Designing a small binder for a Roadblock/LC7 domain

The exposed edge of a beta sheet poses a double chemical problem. Its backbone needs hydrogen-bond partners in the right geometry, while the oily side chains nearby need covering without stranding a charge away from water. This site, on a Roadblock/LC7 domain-containing protein from Trinickia violacea, is of that kind. Every structure here is computed, and every effect on binding is a model's judgment of the interface, not a measurement.

The target sequence is: MANVDNQSEPLLTLAEYLELSLDEGGLVILARTSEQSFTVYIGDMMDSLGDMRTRGNIAAATALAILEQTSPGWNQIVVGGQTYRFMRTYAQLEEIPATVFTPI

The starting binder, 80 residues long, is: QLRLRFRADDDGGVVKLKKSVDDFEYWLAELLKEYPVSDEVRDLVSSFINQAKASDDPEVIFENLVKAMSIVRRIRKENQ

Backbone model:
């Protein structure tokens, strides 16, 4: 078996945002906006990444688990019976550290 | 309006990003065995990948990689 289907709640949460970004033609941005939460944005892939939209807030523990369960760079994971391929990169949103997930 | 800037997270971050471009390129080559595309589309994607490979600036690398990836996303969606 090439990949094990992940039942991890953090990865299921990531998968939901990856699906949303695929539907909207964008990419997923996670930035820690308080001690207790990360804000999730969907950014535009093609237009200089300038049109970002807030899509939710997730608990810091969930976001940190996502970061722990994914790798910088190219990722291929199976979650909820679906294969997700994405690039994880480091960025800054204004002056806040951010992680960007770009699915294909 | 919020500004997003792609950066290496340490001195080795560019190396890791370049490896990611190579991994994407490898996966793409396997995908294209199943989904032939026009020469025009193939050349365009290859051009972005080559520009990403040629740079050491993380923002330039990522910008070109994202452009290549967006084309592939469209191809995959159109061939579902």
């Amino acid at each position: 078996m090439a990949n094990v289907d992940n039942q991890s709640e953090p990865l299921l949460t990531l998968a939901e945002y990856l699906e949303l970004s695929l539907d909207e033609g964008g990419l997923v941005i996670l930035a820690r906006t308080s001690e207790q939460s990360f804000t999730v944005y969907i950014g535009d892939m093609m237009d200089s990444l300038g049109d970002m939209r807030t899509r939710g807030n997730i608990a810091a523990a969930t976001a940190l688990a996502i970061l722990e369960q994914t790798s910088p760079g190219w990722n291929q994971i199976v979650v909820g019976g679906q294969t997700y391929r994405f690039m994880r990169t480091y960025a800054q949103l204004e002056e806040i550290p951010a992680t960007v997930f770009t699915p294909i | 309006q919020l500004r997003l800037r792609f950066r290496a997270d340490d001195d080795g971050g560019v190396v890791k990003l370049k490896k990611s471009v190579d991994d994407f390129e490898y996966w793409l080559a396997e995908l294209l065995k199943e989904y032939p595309v026009s020469d025009e589309v193939r050349d365009l994607v290859s051009s972005f990948i080559n520009q990403a490979k040629a740079s050491d600036d993380p923002e330039v690398i990522f910008e070109n990689l994202v452009k290549a990836m967006s084309i592939v996303r469209r191809i995959r969606k159109e061939n579902q």

The binder lays a short strand alongside target residues Tyr90 to Glu94. Its first helix sits over the target's Trp74, and its third runs past the target's Met45, Met87 and Ile104. All mutations are in the binder, and each mutant is made from, and compared with, the running best.

Would R3L hurt the binder's grip on the target? No, it is predicted to improve it. Just before the strand, Arg3 bonds to the target's Glu94 through its backbone. Leucine keeps that bonding and also rests against the target's Leu49, so the gain plausibly comes from a better hydrophobic match. R3L is carried forward.

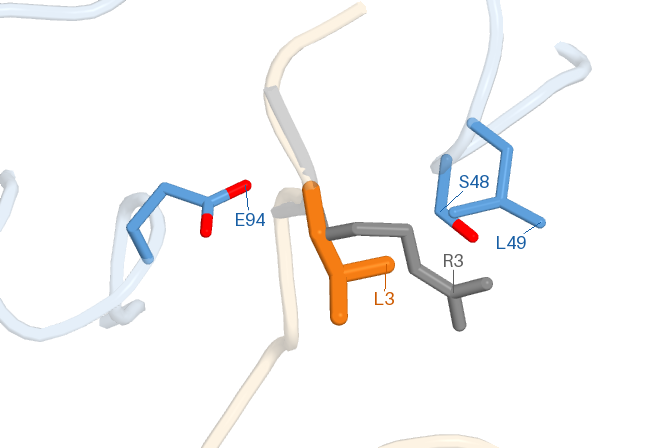
R3L beside target Ser48, Leu49 and Glu94, with the old side chain gray, the new one orange and target residues blue. In every panel, a dashed line is a polar contact in that particular model; the discussion ignores those that don't recur across predictions.

Is binding impaired by Q1S, S20G and D23E together? No, the model has it enhanced. The tip residue still only grazes the target. In the first helix, Gly20 gives up serine's close fit with target Gly73 and Met87, while Glu23 meets target Trp74 as aspartate did. These contacts don't explain the gain, and all three mutations join the running best.

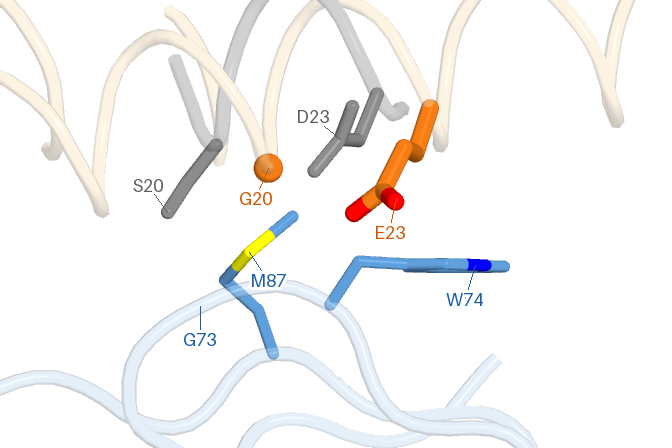
S20G and D23E near target Gly73, Trp74 and Met87.

How would F6E, G12N and L17R change the interaction? They would weaken it drastically in the prediction, which no longer places the binder with confidence. Phe6, on the strand, covers target Ala91 and Val100, a poor setting for a charged glutamate. That is a likely cause, although the other two, at positions with little or no target contact, could disturb the binder's fold.

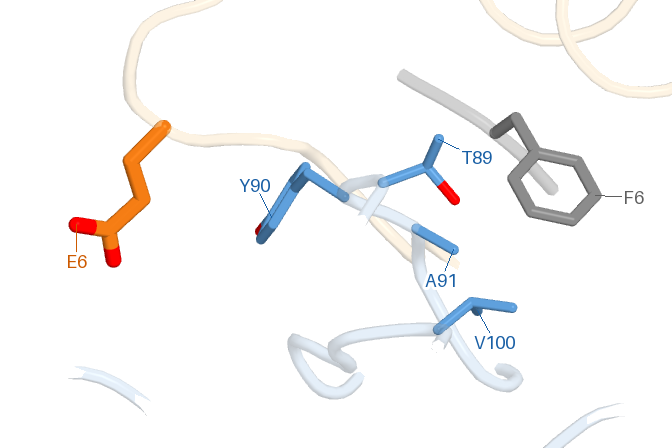
F6E, laid onto the earlier pose, by target Thr89, Tyr90, Ala91 and Val100.

What do W27V, F62M and R73H do to binding? They impair the modelled interaction. Val27 keeps tryptophan's partners, and Met62 still reaches target Thr89. The conspicuous loss is in the third helix, where Arg73 lies against target Leu22 and Met45 and hydrogen-bonds to the backbone of target Gly26 and Pro103. The shorter histidine merely brushes Leu22.

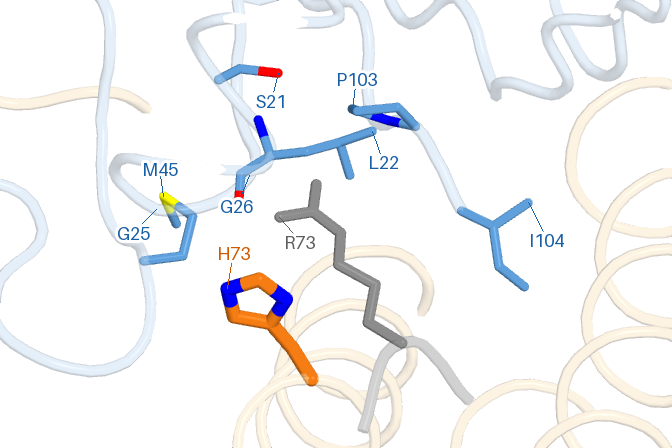
R73H among target Leu22, Gly26, Met45 and Pro103.

With L3F, F62Y and V66I, does the binder become less sticky? No, it is expected to be about equally sticky. Phe3 touches target Leu49, Tyr62 stays on target Thr89, and Ile66 adds target Thr102 to valine's contact with Met45. The extra bulk brings no net benefit, and the running best stands.

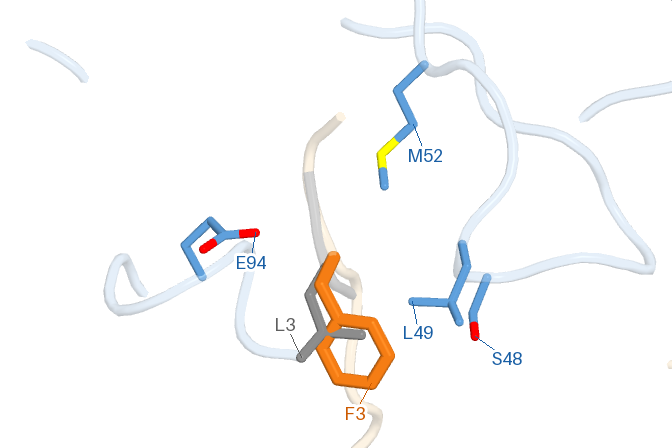
L3F near target Ser48, Leu49, Met52 and Glu94.

Would L2N, F24A and W27V loosen the grip? No, computed binding holds about steady. Asn2 abandons leucine's contacts with target Tyr41, Met52, Leu93 and Glu94. In the first helix, both smaller residues keep target Trp74 but lose Ile104, which the binder's Leu28 now touches. Such rearrangement may offset the losses.

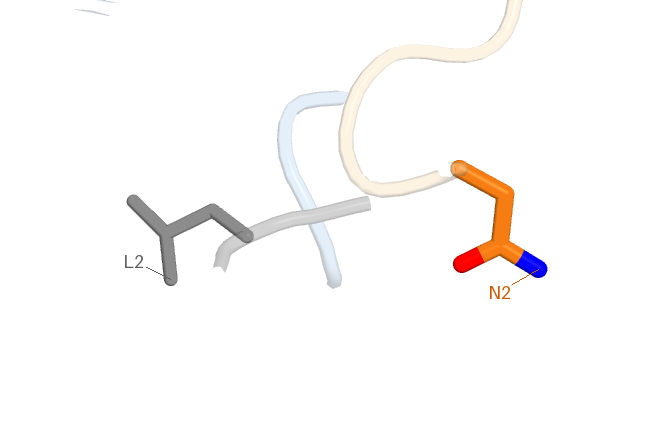
L2N, with the old binder laid onto the new pose and no target residue close enough to draw.

Is binding impaired by S1Y, R5W and F62L? Yes, severely, according to the model. Tyr1 hardly meets the target, and Trp5 preserves the backbone bond to target Gln92. Leu62 keeps target Thr89 but loses target Leu27, and the binder's Ser70 and Arg73 slip off target Met45. The third helix may be seated less well, but no single mutation can be blamed.

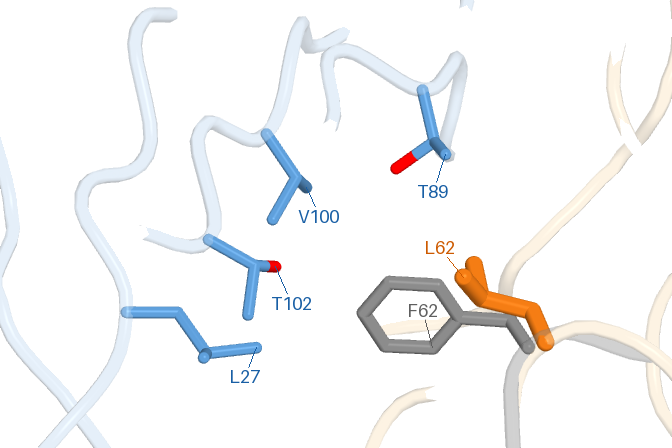
F62L near target Leu27, Thr89, Val100 and Thr102.

How would K16T change the interaction? It is predicted to weaken it. Lysine and threonine both touch target Pro72 from the first helix, so the contacts offer no clear explanation. Threonine's branched side chain is less comfortable in a helix, which might be the cost.

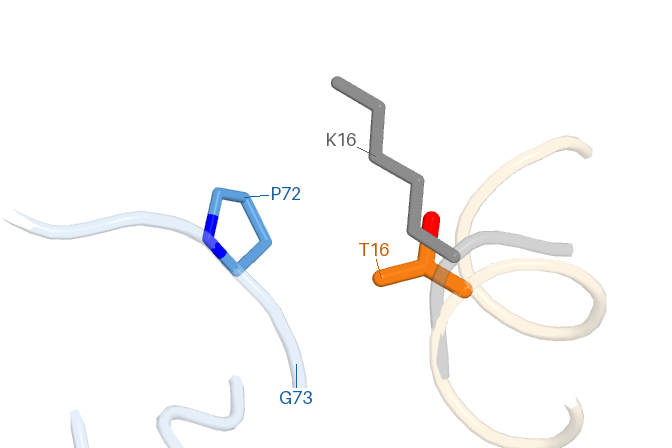
K16T beside target Pro72 and Gly73.

What about L65F, R73H and N79A? Predicted binding falls sharply. Phe65 adds target Ile104 to leucine's contact with Met87, and position 79 has no lasting target contact either way. His73 keeps the bond to target Pro103 but loses Gly26 and Leu22, while the binder's Met69 leaves target Met87 and Thr102. Crowding by the new phenylalanine may compound the loss of arginine.

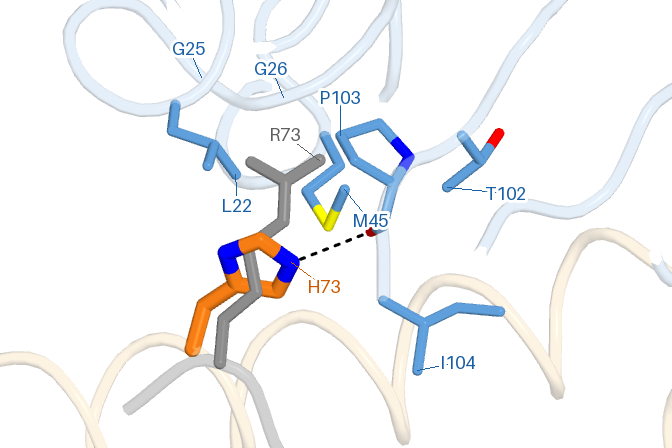
R73H near target Leu22, Gly26, Met45 and Pro103.

Do R7K, F62Y and R73L make the binder less sticky? Yes, much less so in the model. Lys7 keeps the backbone pairing with target Tyr90 but drops a hydrogen bond to Gln92, while Tyr62 gains one to target Thr102. Leu73 still covers target Leu22 and Met45, yet its side chain cannot hydrogen-bond, which suggests that hydrophobic contact alone is insufficient there.

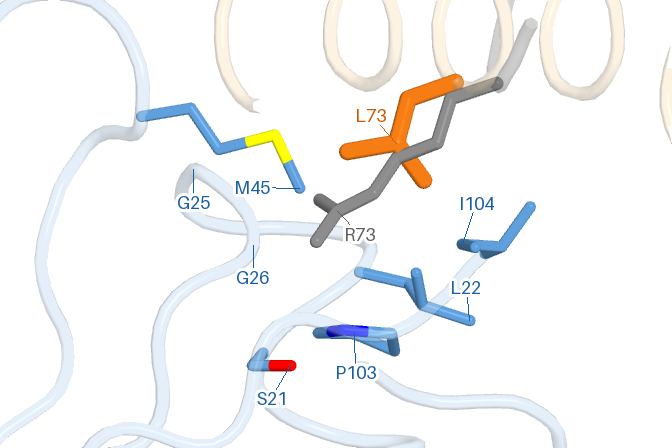
R73L among target Leu22, Gly26, Met45 and Pro103.

Would L3Y, D11P and E23D hurt the grip? No, it should hold about steady by the prediction. Tyr3 lies against target Leu49 and Glu94 with its backbone bonding intact, Pro11 sits in a loop off the interface, and Asp23 still meets target Trp74. With so little disturbed and no advantage, the running best stays.

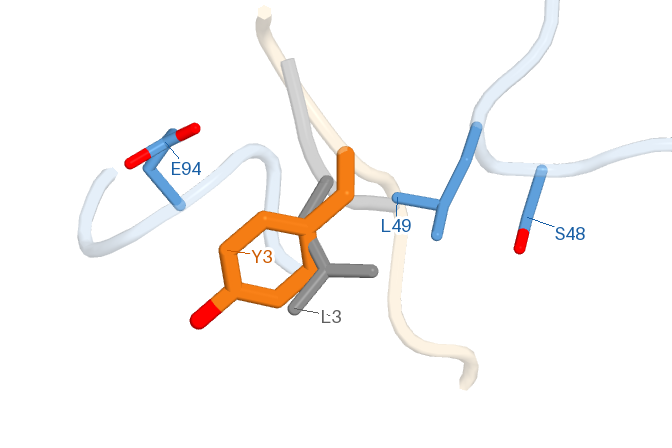
L3Y beside target Ser48, Leu49 and Glu94.

Is binding impaired by V66I, M69V and R73H? Yes, the computed interaction is weaker. Ile66 gains target Leu27, but Val69 touches only Met45, where the longer methionine spans target Met87, Thr102 and Ile104. His73 again misses target Gly26. Lost reach at either 69 or 73 could account for the result.

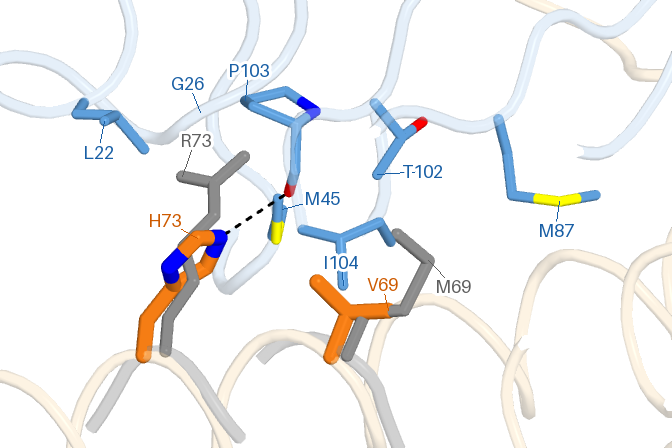
R73H and M69V near target Gly26, Met45, Met87, Thr102, Pro103 and Ile104.

How would L4I change the interaction? The model expects little change. On the strand, isoleucine keeps leucine's contacts with target Ile29, Ala91 and Leu93 and trades Val100 for Leu49. This oily patch seems to accept either shape, and Leu4 is retained.

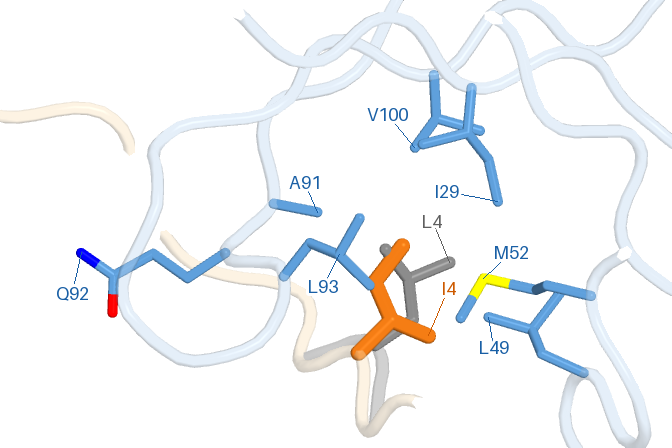
L4I among target Ile29, Leu49, Ala91, Leu93 and Val100.

And what does R73Y do to binding? It is predicted to impair it badly. Tyrosine settles against target Gly25 and Met46, losing the contacts with Leu22 and Met45 and the bonds to Gly26 and Pro103. As a lone mutation, it shows that position 73 matters in itself. A rigid ring apparently cannot stand in for a flexible chain tipped with hydrogen-bond donors.

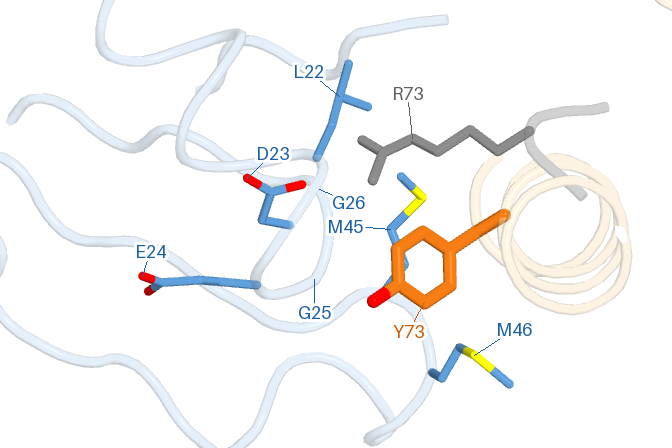
R73Y near target Leu22, Gly25, Gly26, Met45 and Met46.

With L2V, L3W and F62L, is the binder less sticky? Yes, its modelled stickiness drops steeply. Val2 leaves leucine's pocket and just skims target Ser48, Trp3 leans on target Glu94, and Leu62 again loses target Leu27. Since losing that pocket was tolerated earlier, suspicion falls more on the bulky tryptophan or on Leu62, though neither is tested alone.

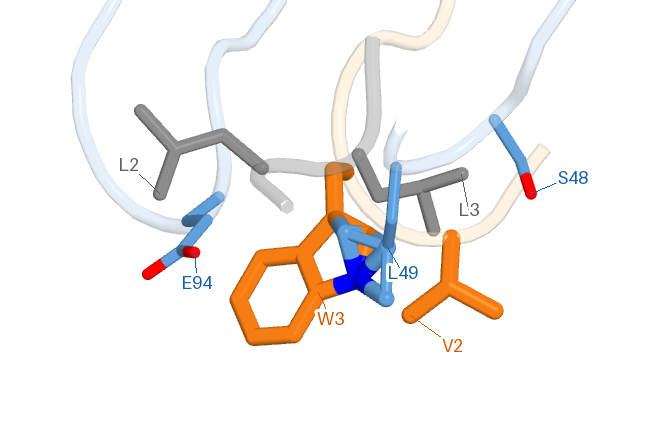
L2V and L3W, with the old binder laid onto the new pose, near target Ser48, Leu49 and Glu94.

Would L4A, A8S and F62E hurt the grip? Yes, greatly in the prediction, and the binder shifts position. Ala4 loses the whole patch of target Ile29, Ala91, Leu93 and Val100, and Ser8 loses a faint touch on target Tyr90. Glu62 bonds to that tyrosine's backbone but brings a charge to a largely nonpolar spot. Both the emptied patch and the charge are plausible causes.

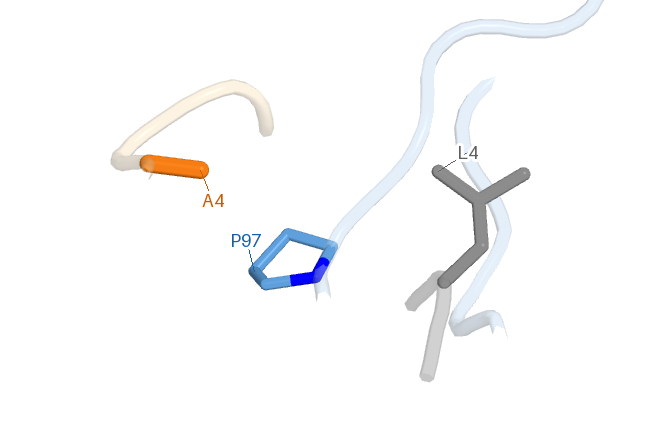
L4A, with the old binder laid onto the new pose, near target Pro97.

Is binding impaired by L2N, R7S and F62M? No, it is predicted to be enhanced. Asn2 leaves leucine's pocket and only grazes target Leu49. Ser7 keeps its backbone pairing with target Tyr90 but lets go of Gln92, and Met62 holds target Thr89 without Leu27. The contacts mostly shrink, so they don't account for the improvement. All three mutations pass into the running best.

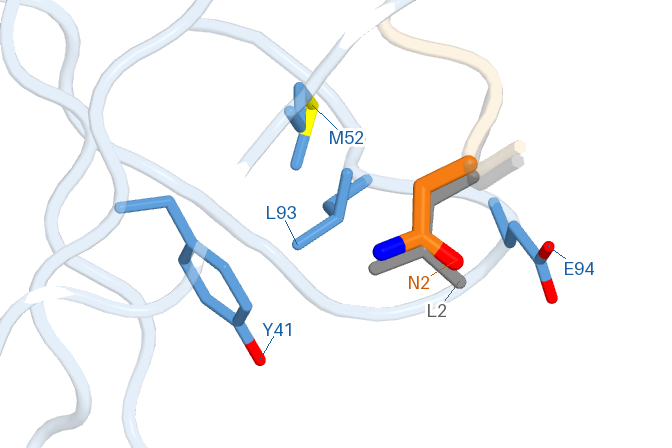
L2N near target Tyr41, Met52, Leu93 and Glu94.

How would S7R, E23N and F24A change the interaction? Computed binding stays much the same. Arg7 regains its hydrogen bond to target Gln92, Asn23 still meets target Trp74, and Ala24 keeps Trp74 while losing Ile104. The gains and losses may cancel or simply be small, and the mutant is not kept.

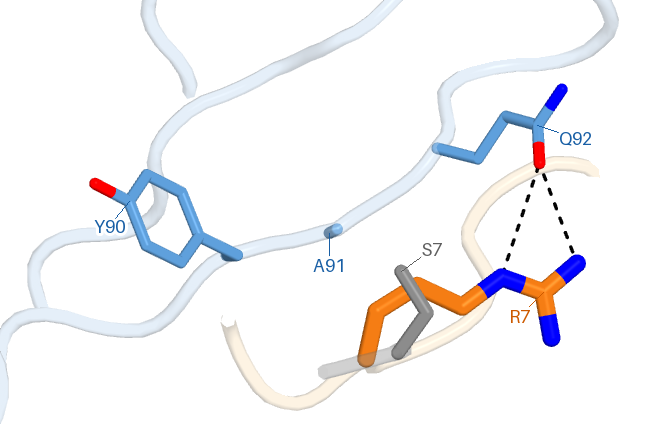
S7R beside target Tyr90, Ala91 and Gln92.

Does D9G affect binding? Not appreciably, in the model. Asp9, in the loop after the strand, rests against target Tyr90, which glycine scarcely reaches. That contact appears to contribute little, and the running best is unchanged.

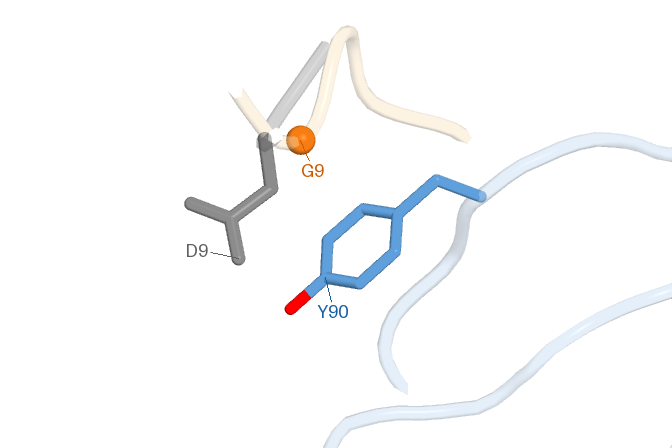
D9G beside target Tyr90.

The overall best design carries Q1S, L2N, R3L, R7S, S20G, D23E and F62M. Its interface is modelled with confidence, and it is predicted to bind far better than the start.

Its sequence is: SNLLRFSADDDGGVVKLKKGVDEFEYWLAELLKEYPVSDEVRDLVSSFINQAKASDDPEVIMENLVKAMSIVRRIRKENQ

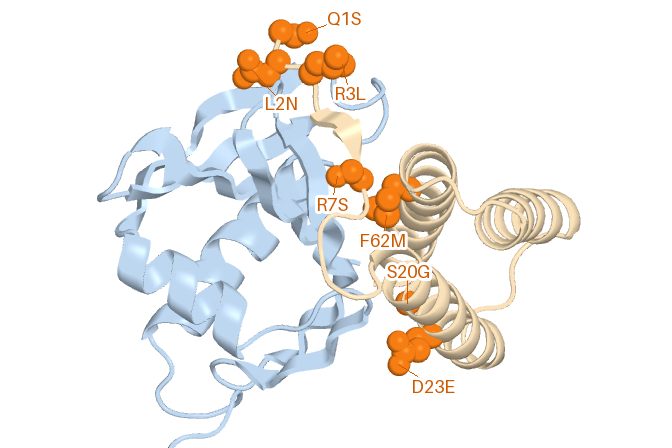
The final complex, with the target pale blue, the binder pale orange and side chains that differ from the start as orange spheres.

The predictions favor a binder that pairs its backbone at positions 3, 5 and 7 with target Glu94, Gln92 and Tyr90. That strand does best with leucine or isoleucine at 4 and with Phe6 retained, covering the oily surface around target Ala91 and Val100. Position 3 prefers leucine to arginine, and mutants carrying phenylalanine or tyrosine there fare about as well.

In the third helix, the clearest preference is for Arg73, which combines contact with target Leu22 and Met45 with hydrogen bonds to the backbone of Gly26 and Pro103. Every mutant replacing it is predicted to bind worse. More tentatively, the models favor a long hydrophobic residue such as Met69 over target Met87, Thr102 and Ile104, and methionine, phenylalanine or tyrosine at 62. The first helix covers target Trp74 and tolerates smaller residues at 24 and 27, but prefers lysine to threonine at 16.

The changes to avoid are replacing Arg73 and, on evidence from combined mutations only, putting acidic residues at 6 or 62, leucine at 62 or alanine at 4. Extra contacts alone do not reliably improve predicted binding.